Interviewer: The target is a DUF434 domain-containing protein from Thermococci.

Target sequence: MLIDAYRDLKYLLNRGYRKKYALEFVANHYRLTKGERYLLARCAFSDEWIDEVRRKLLRPEELGGRVLGIDGFNVLITLESLLEGRAILCEDGLVRDLKYQGRYRLNEGTERLIGDLARALAGLGVEKAVFFYGSAVPKSGEVKGLTEKALLREGVNSEVRLVKSPDFELKAFETVATADIGIISKVPHVFDLAAYVGRLAGWEAGDLFELLEKT

Starting binder: MSEREKRIISLLRQIRSSTEILIREIEEFIRAVEEYDRAGSEESRERVEETAEIVMMIMDFIPLLTSYLKAAL

The predicted pose of the binder on its target:
Amino acid sequence: MLIDAYRDLKYLLNRGYRKKYALEFVANHYRLTKGERYLLARCAFSDEWIDEVRRKLLRPEELGGRVLGIDGFNVLITLESLLEGRAILCEDGLVRDLKYQGRYRLNEGTERLIGDLARALAGLGVEKAVFFYGSAVPKSGEVKGLTEKALLREGVNSEVRLVKSPDFELKAFETVATADIGIISKVPHVFDLAAYVGRLAGWEAGDLFELLEKT
Amino acid sequence: MSEREKRIISLLRQIRSSTEILIREIEEFIRAVEEYDRAGSEESRERVEETAEIVMMIMDFIPLLTSYLKAAL
């Protein structure tokens, strides 16, 4: 059922129909649950989109000397999901969490994850790392402070900003670390920072097709 | 009932459901065309394009169901 819905969704997407309409029709046709709809919305894409992301994705060795705009909470959520075994490698090659709602919550593990990010950024040799955290997220100021301390400790040239709209700010960057499709579509280069950090830590994303075949 | 017969009945129910949806979306398309004829606005033109896309999408899907039914027979 879910694998059949995935195949039929891909068929419609590759014929040029917008995902909003194709997914709504397919989900109703197969009577998909909200979770199943979310999985397809998040992880299934047209071949054209997959090709676009392939062209935009940078390898770690390509980040030297670049200014990297970082979608702070998006990256933290994904990295936390990798640690907890709740992340999946999506069809476009980006790792995403499977949570369908909720804001990032500061917790006991946050400082460690930020430390892992800072060490990874130091190893990548970026010219500058610019973090954007949404100011409306509770305790975002504490997360900013933790991020600043970790980046200073690792010697990463950086800026950490609280902003109303990380999406708006990130669209002005040439190279962005995010899994948000709205941002990816607007920028020329993307790096999957959370996936890279997770790989260094030995945390693996789940396989999309194993999940689709279970139902 | 056999597994083959269960599969065929399931596919026929899916085809019926898709047909019911198509009928509703054709009605929306007709209304959008009538509104555009009356108003001529950019908003009404966009609605025509949207409803046309949905109708064409469902029509493209129906032959795929035919393929599935043929394979199940």

Designer: Every structure and binding effect here is inferred by computation, not observed.

Interviewer: Is the binder mutation I21V likely to make it stickier?

Designer: Yes, likely stickier, and it becomes the reference. In the first helix, valine rests against target F25 as isoleucine does, while binder L65 loses contact with target H29. The smaller side chain may fit more comfortably, though the contacts don't show why.

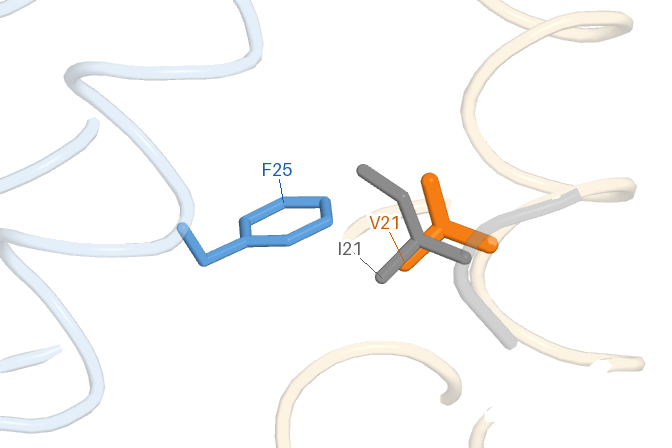
I21V beside target F25, with the old side chain gray, the new one orange and target residues blue. The close-ups each come from a single predicted structure, whose polar contacts are dashed; some don't hold up in repeat predictions, and the text doesn't count them.

Interviewer: Would ordering D60K give me a better binder?

Designer: No, a far worse one is predicted. D60, in the second helix, forms a salt bridge with target R15, hydrogen-bonds to target Y17 and lies against both. Lysine reverses the charge and probably repels R15. The binder adopts a different pose, with K60 against target T215.

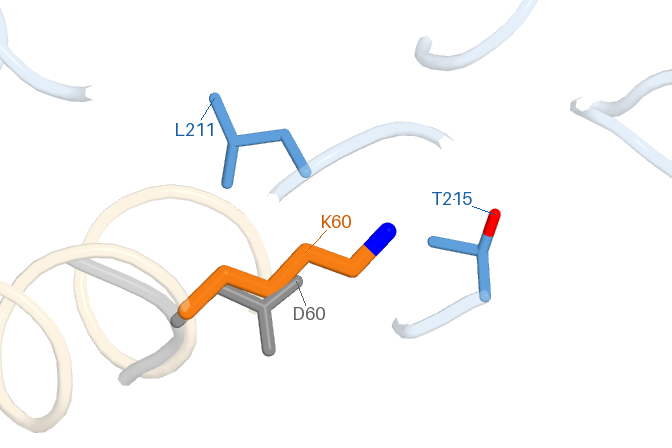
D60K with target L211 and T215, the old binder overlaid on the variant's pose.

Interviewer: Would E53W, M57F and D60M together be a gain or a loss?

Designer: A large predicted loss. In the second helix, E53 and D60 pair with target R18 and R15, while M57 nestles among target L12, Y17, Y21, A22 and F25. Both salt bridges disappear and the binder docks differently, with W53 near target L39, F57 near L98 and M60 near T215. No single mutation can be blamed.

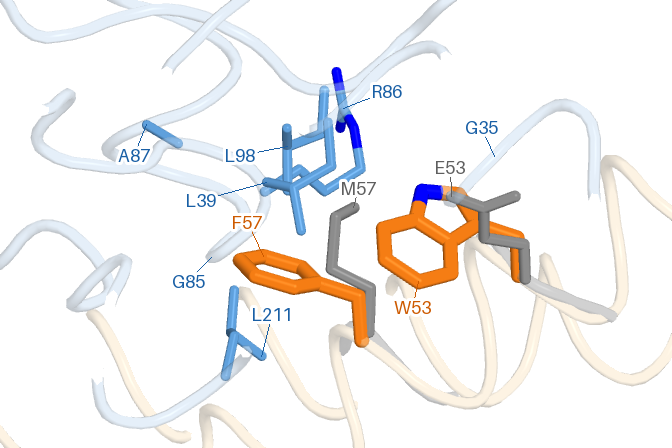
M57F and E53W with target residues including L39, R86 and L98, the old binder overlaid on the variant's pose.

Interviewer: Rate L64V: helps, hurts or neutral?

Designer: It hurts badly in the prediction. L64, in the second helix, leans on target D8 and Y11. With valine, no reliable binding arrangement emerges. Its shorter, branched side chain may fall short of the target, and it also suits a helix less well.

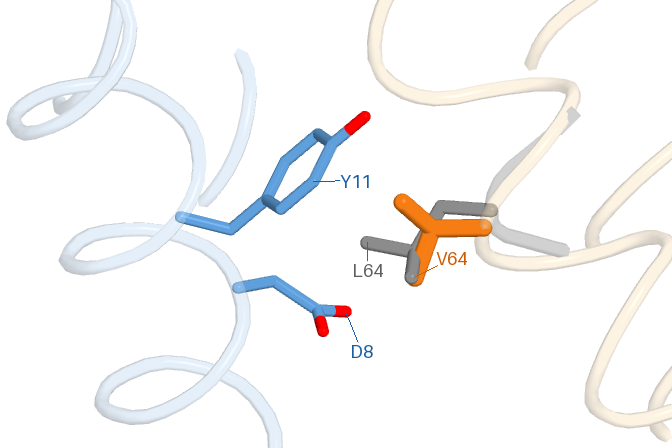
L64V overlaid on the reference pose, with target D8 and Y11.

Interviewer: True or false: S18Q strengthens binding.

Designer: False; predicted binding gets much weaker. The first-helix serine hydrogen-bonds to target H29, whereas the glutamine variant cannot be placed with confidence. Glutamine can hydrogen-bond too, so its length may be the problem.

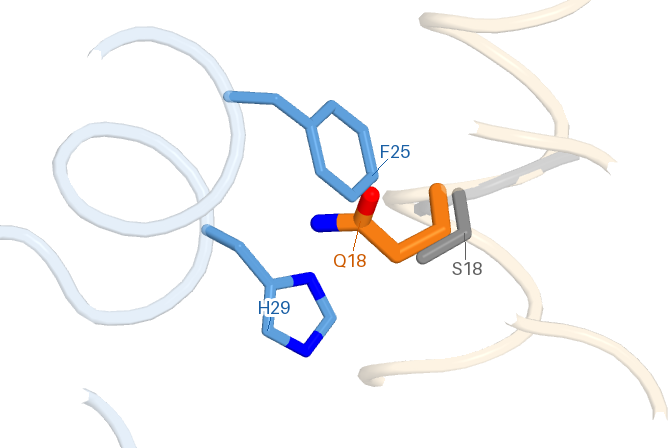
S18Q overlaid on the reference pose, with target F25 and H29.

Interviewer: Is combining Q14D, D60H and Y68L harmful or helpful?

Designer: Very harmful, according to the model. Q14 hydrogen-bonds to target H29, Y68 to target R7 and D8, and D60 holds target R15 and Y17. The variant has no dependable pose. Losing the acid at 60 is a plausible cause, but three polar contact points change at once.

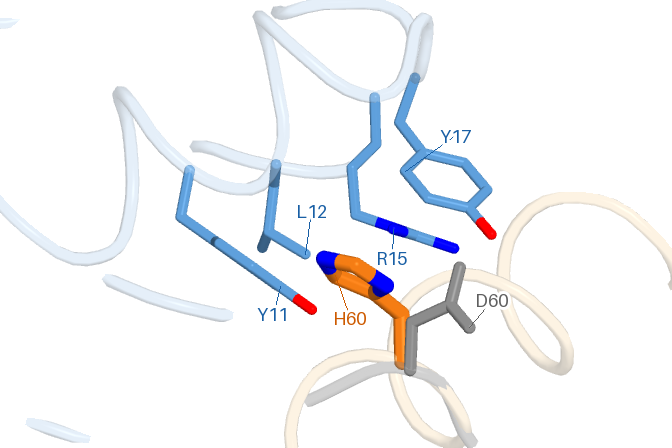
D60H overlaid on the reference pose, with target Y11, L12, R15 and Y17.

Interviewer: Are D37S, M56L and Y68R together likely to make the binder stickier?

Designer: Yes, likely stickier, and all three join the reference. Position 37, in the first helix, has no lasting target contact either way. L56 keeps the backbone hydrogen bond that M56 makes to target Y17. Further along the second helix, R68 trades tyrosine's hydrogen bonds and packing with target R7 and D8 for a salt bridge to D8. That charge pairing is an attractive explanation, but it isn't tested alone.

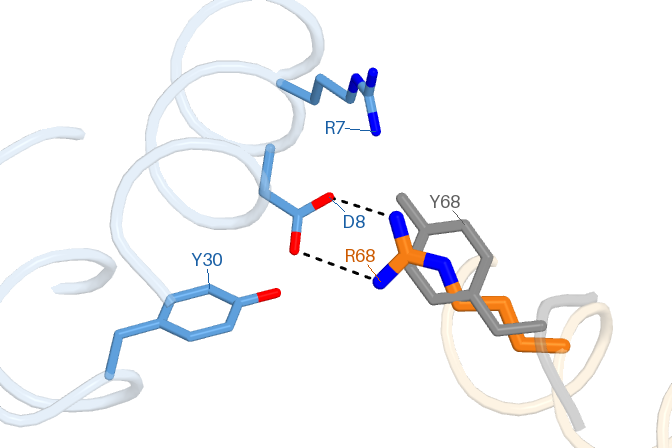
Y68R with target R7, D8 and Y30.

Interviewer: Would ordering M57R, D60Q and F61Y together give me a better binder?

Designer: No, expect a far worse one. M57 and F61 cover a largely hydrophobic patch around target F25, with D60 bound to target R15 alongside. These mutations put a charge and a hydroxyl into that patch and neutralize the acid. Any of them could explain why no convincing pose remains.

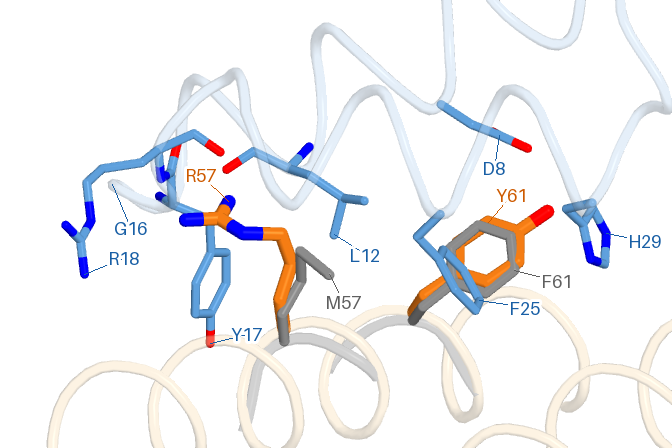
F61Y and M57R overlaid on the reference pose, with target residues including L12, Y17, F25 and H29.

Interviewer: Would M57Y alone be a gain or a loss?

Designer: A large computed loss, leaving the binder's placement uncertain. Flexible methionine fits among target L12, Y17, Y21, A22 and F25, and a rigid ring with a polar tip probably cannot. The earlier failures with phenylalanine and arginine are consistent with that, though both come with other mutations.

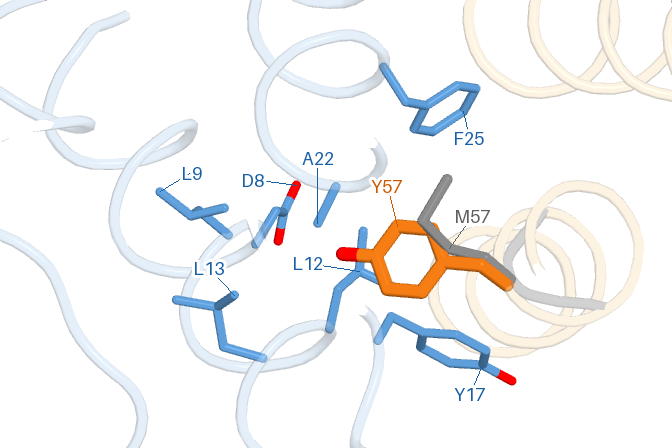
M57Y overlaid on the reference pose, with target residues including L12, Y17, A22 and F25.

Interviewer: Rate E53W on its own: helps, hurts or neutral?

Designer: It is predicted to hurt greatly. E53 lies against target Y17 and Y21 and grips target R18 through both a salt bridge and a hydrogen bond to its backbone. Tryptophan gives no trustworthy pose. Its bulky ring apparently cannot stand in for an acid at this loop.

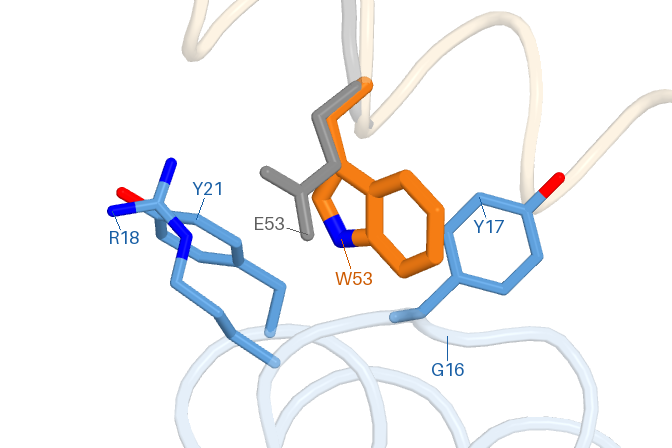
E53W overlaid on the reference pose, with target G16, Y17, R18 and Y21.

Interviewer: True or false: V21F strengthens binding.

Designer: False; modelled binding gets weaker. Phenylalanine still meets target F25, but binder S18 loses its hydrogen bond to target H29. The ring may nudge the first helix out of place. At this position valine beats both isoleucine and phenylalanine, suggesting limited room.

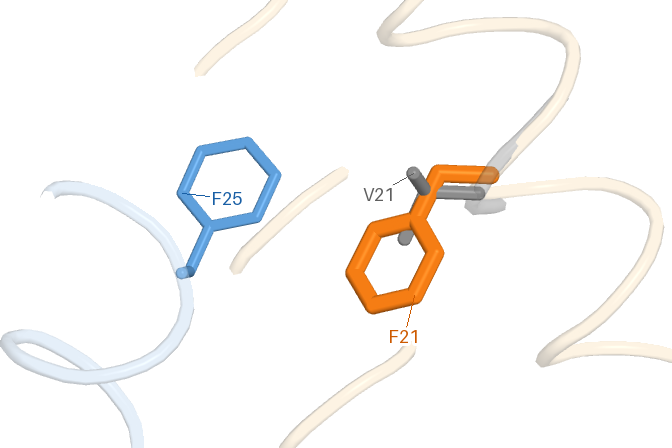
V21F beside target F25.

Interviewer: Is combining I54V, I58V and R68K harmful or helpful?

Designer: Very harmful, the prediction suggests. In the second helix, I54 rests on target Y21, I58 on target F25, and R68 pairs with target D8. Afterward the pose shifts: V54 has no consistent partner, V58 only grazes target R86, and K68 pairs with target E204. Binder S18 also loses its hydrogen bond to target H29. These conservative mutations may together loosen the fit, but their effects can't be separated.

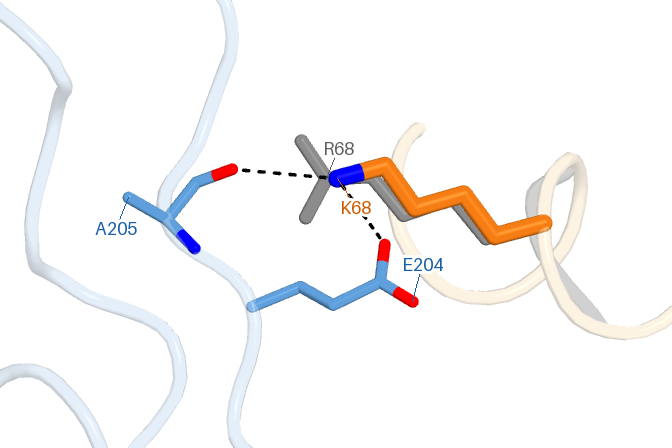
R68K with target E204 and A205, the old binder overlaid on the variant's pose.

Interviewer: Are S18T, S44T and P63K together likely to make the binder stickier?

Designer: No, likely about unchanged, so the reference stays. T18 exchanges the hydrogen bond to target H29 for packing against target F25. Positions 44 and 63, in the second helix, make no regular target contact before or after, and binder D60 loses its backbone hydrogen bond to target Y11. Set beside S18Q, this suggests that small size matters more at 18 than the hydrogen bond, though the other mutations could be compensating.

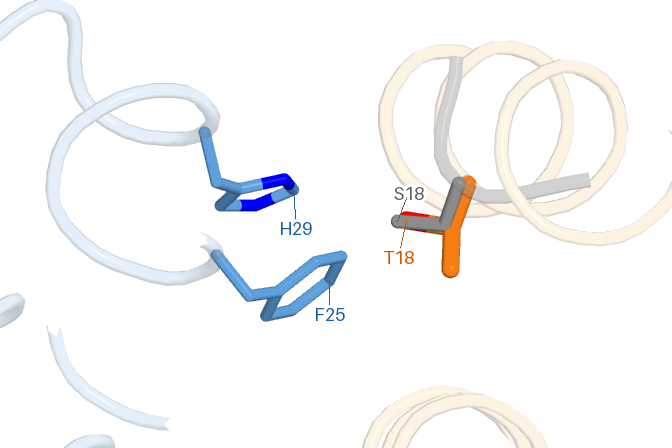
S18T with target F25 and H29.

Interviewer: Would ordering D60A give me a better binder?

Designer: No, a far worse one by prediction, with no well-defined pose. Alanine adds neither bulk nor opposing charge, but removes the group that binds target R15 and Y17. That suggests aspartate itself contributes, and fits the failure of every variant that replaces it.

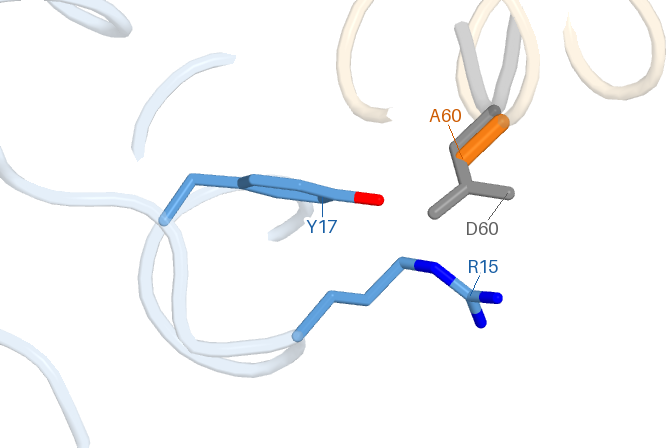
D60A overlaid on the reference pose, with target R15 and Y17.

Interviewer: Would F61H be a gain or a loss?

Designer: A large loss is expected. Histidine keeps phenylalanine's contacts with target D8, F25 and H29, and even adds a hydrogen bond to D8. The contacts alone don't explain the drop. Burying a smaller, polar ring may cost more than the new bond returns.

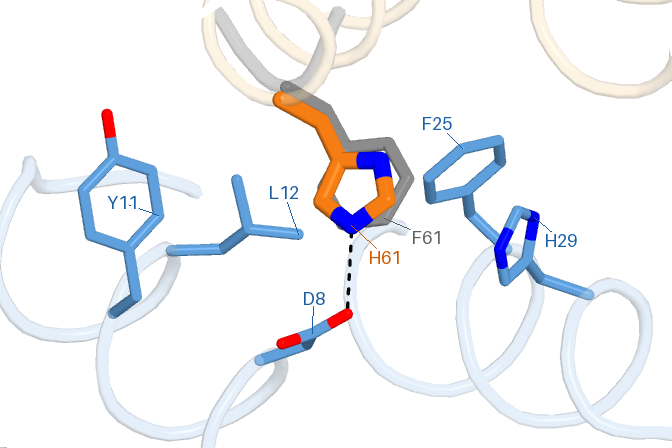
F61H with target D8, Y11, L12, F25 and H29.

Interviewer: Rate S10D: helps, hurts or neutral?

Designer: It helps in the prediction and is carried into the reference. Neither serine nor aspartate at this first-helix position stays in touch with the target, so direct contacts offer no explanation. An effect on the helix or on longer-range electrostatics is possible.

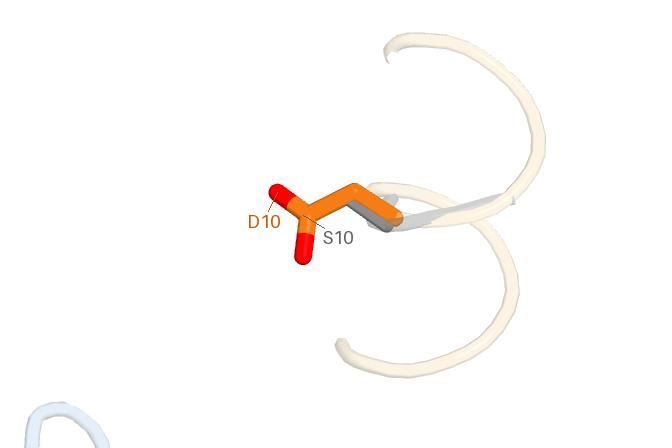
S10D, with no target residue near enough to draw.

Interviewer: True or false: F61M strengthens binding.

Designer: False; computed binding gets much weaker. In the current reference, F61 touches target D8, L12, F25 and H29. Methionine keeps the first three and gains target Y11, but loses H29 as the pose shifts. Taken with F61H, this suggests the site wants a side chain that is both nonpolar and aromatic.

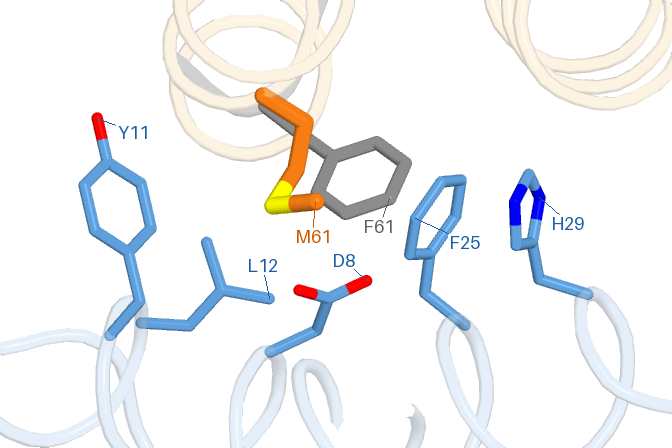
F61M with target D8, Y11, L12, F25 and H29.

Interviewer: Is L56F harmful or helpful?

Designer: Neither, as far as the model shows, so leucine stays. F56 keeps the backbone hydrogen bond to target Y17 and adds packing against it, while binder F61 loses contact with target L12. These changes may cancel. A bond made by the backbone plausibly leaves freedom in the side chain.

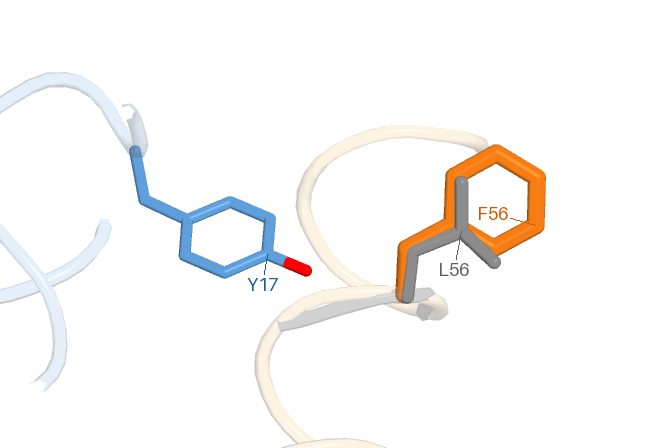
L56F beside target Y17.

Interviewer: Which design comes out best overall?

Designer: The one carrying S10D, I21V, D37S, M56L and Y68R. It is predicted to bind far better than the start, with a confidently modelled interface.

Final binder: MSEREKRIIDLLRQIRSSTEVLIREIEEFIRAVEEYSRAGSEESRERVEETAEIVLMIMDFIPLLTSRLKAAL

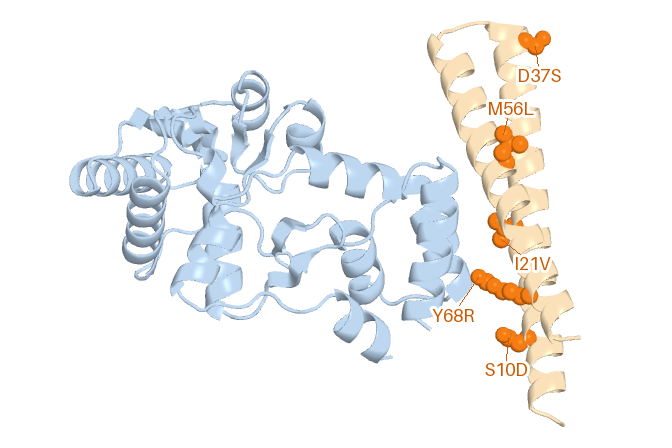
The final complex, with the target pale blue, the binder pale orange and the mutated side chains as orange spheres.

Interviewer: What does this target want from a binder?

Designer: The predictions favor a hydrophobic center bordered by matched charges, mostly on the binder's second helix. Flexible M57 and aromatic F61 cover the patch around target L12 and F25, and L64 reaches target Y11. I54 and I58 meet target Y21 and F25, although neither is tested alone. Acids at binder 53 and 60 pair with target R18 and R15. Arginine at 68 pairs with target D8, though its benefit is seen only alongside other mutations.

On the first helix, the predictions favor valine at 21 and a small residue at 18, with Q14 hydrogen-bonding to target H29. Aspartate at 10 is favored for unclear reasons, and position 56 accepts several hydrophobic side chains.

They argue against replacing the acids at 53 and 60, crowding 18, 21 or 57, shortening 64, or giving 61 a polar or nonaromatic side chain. An extra contact does not by itself mean stronger predicted binding.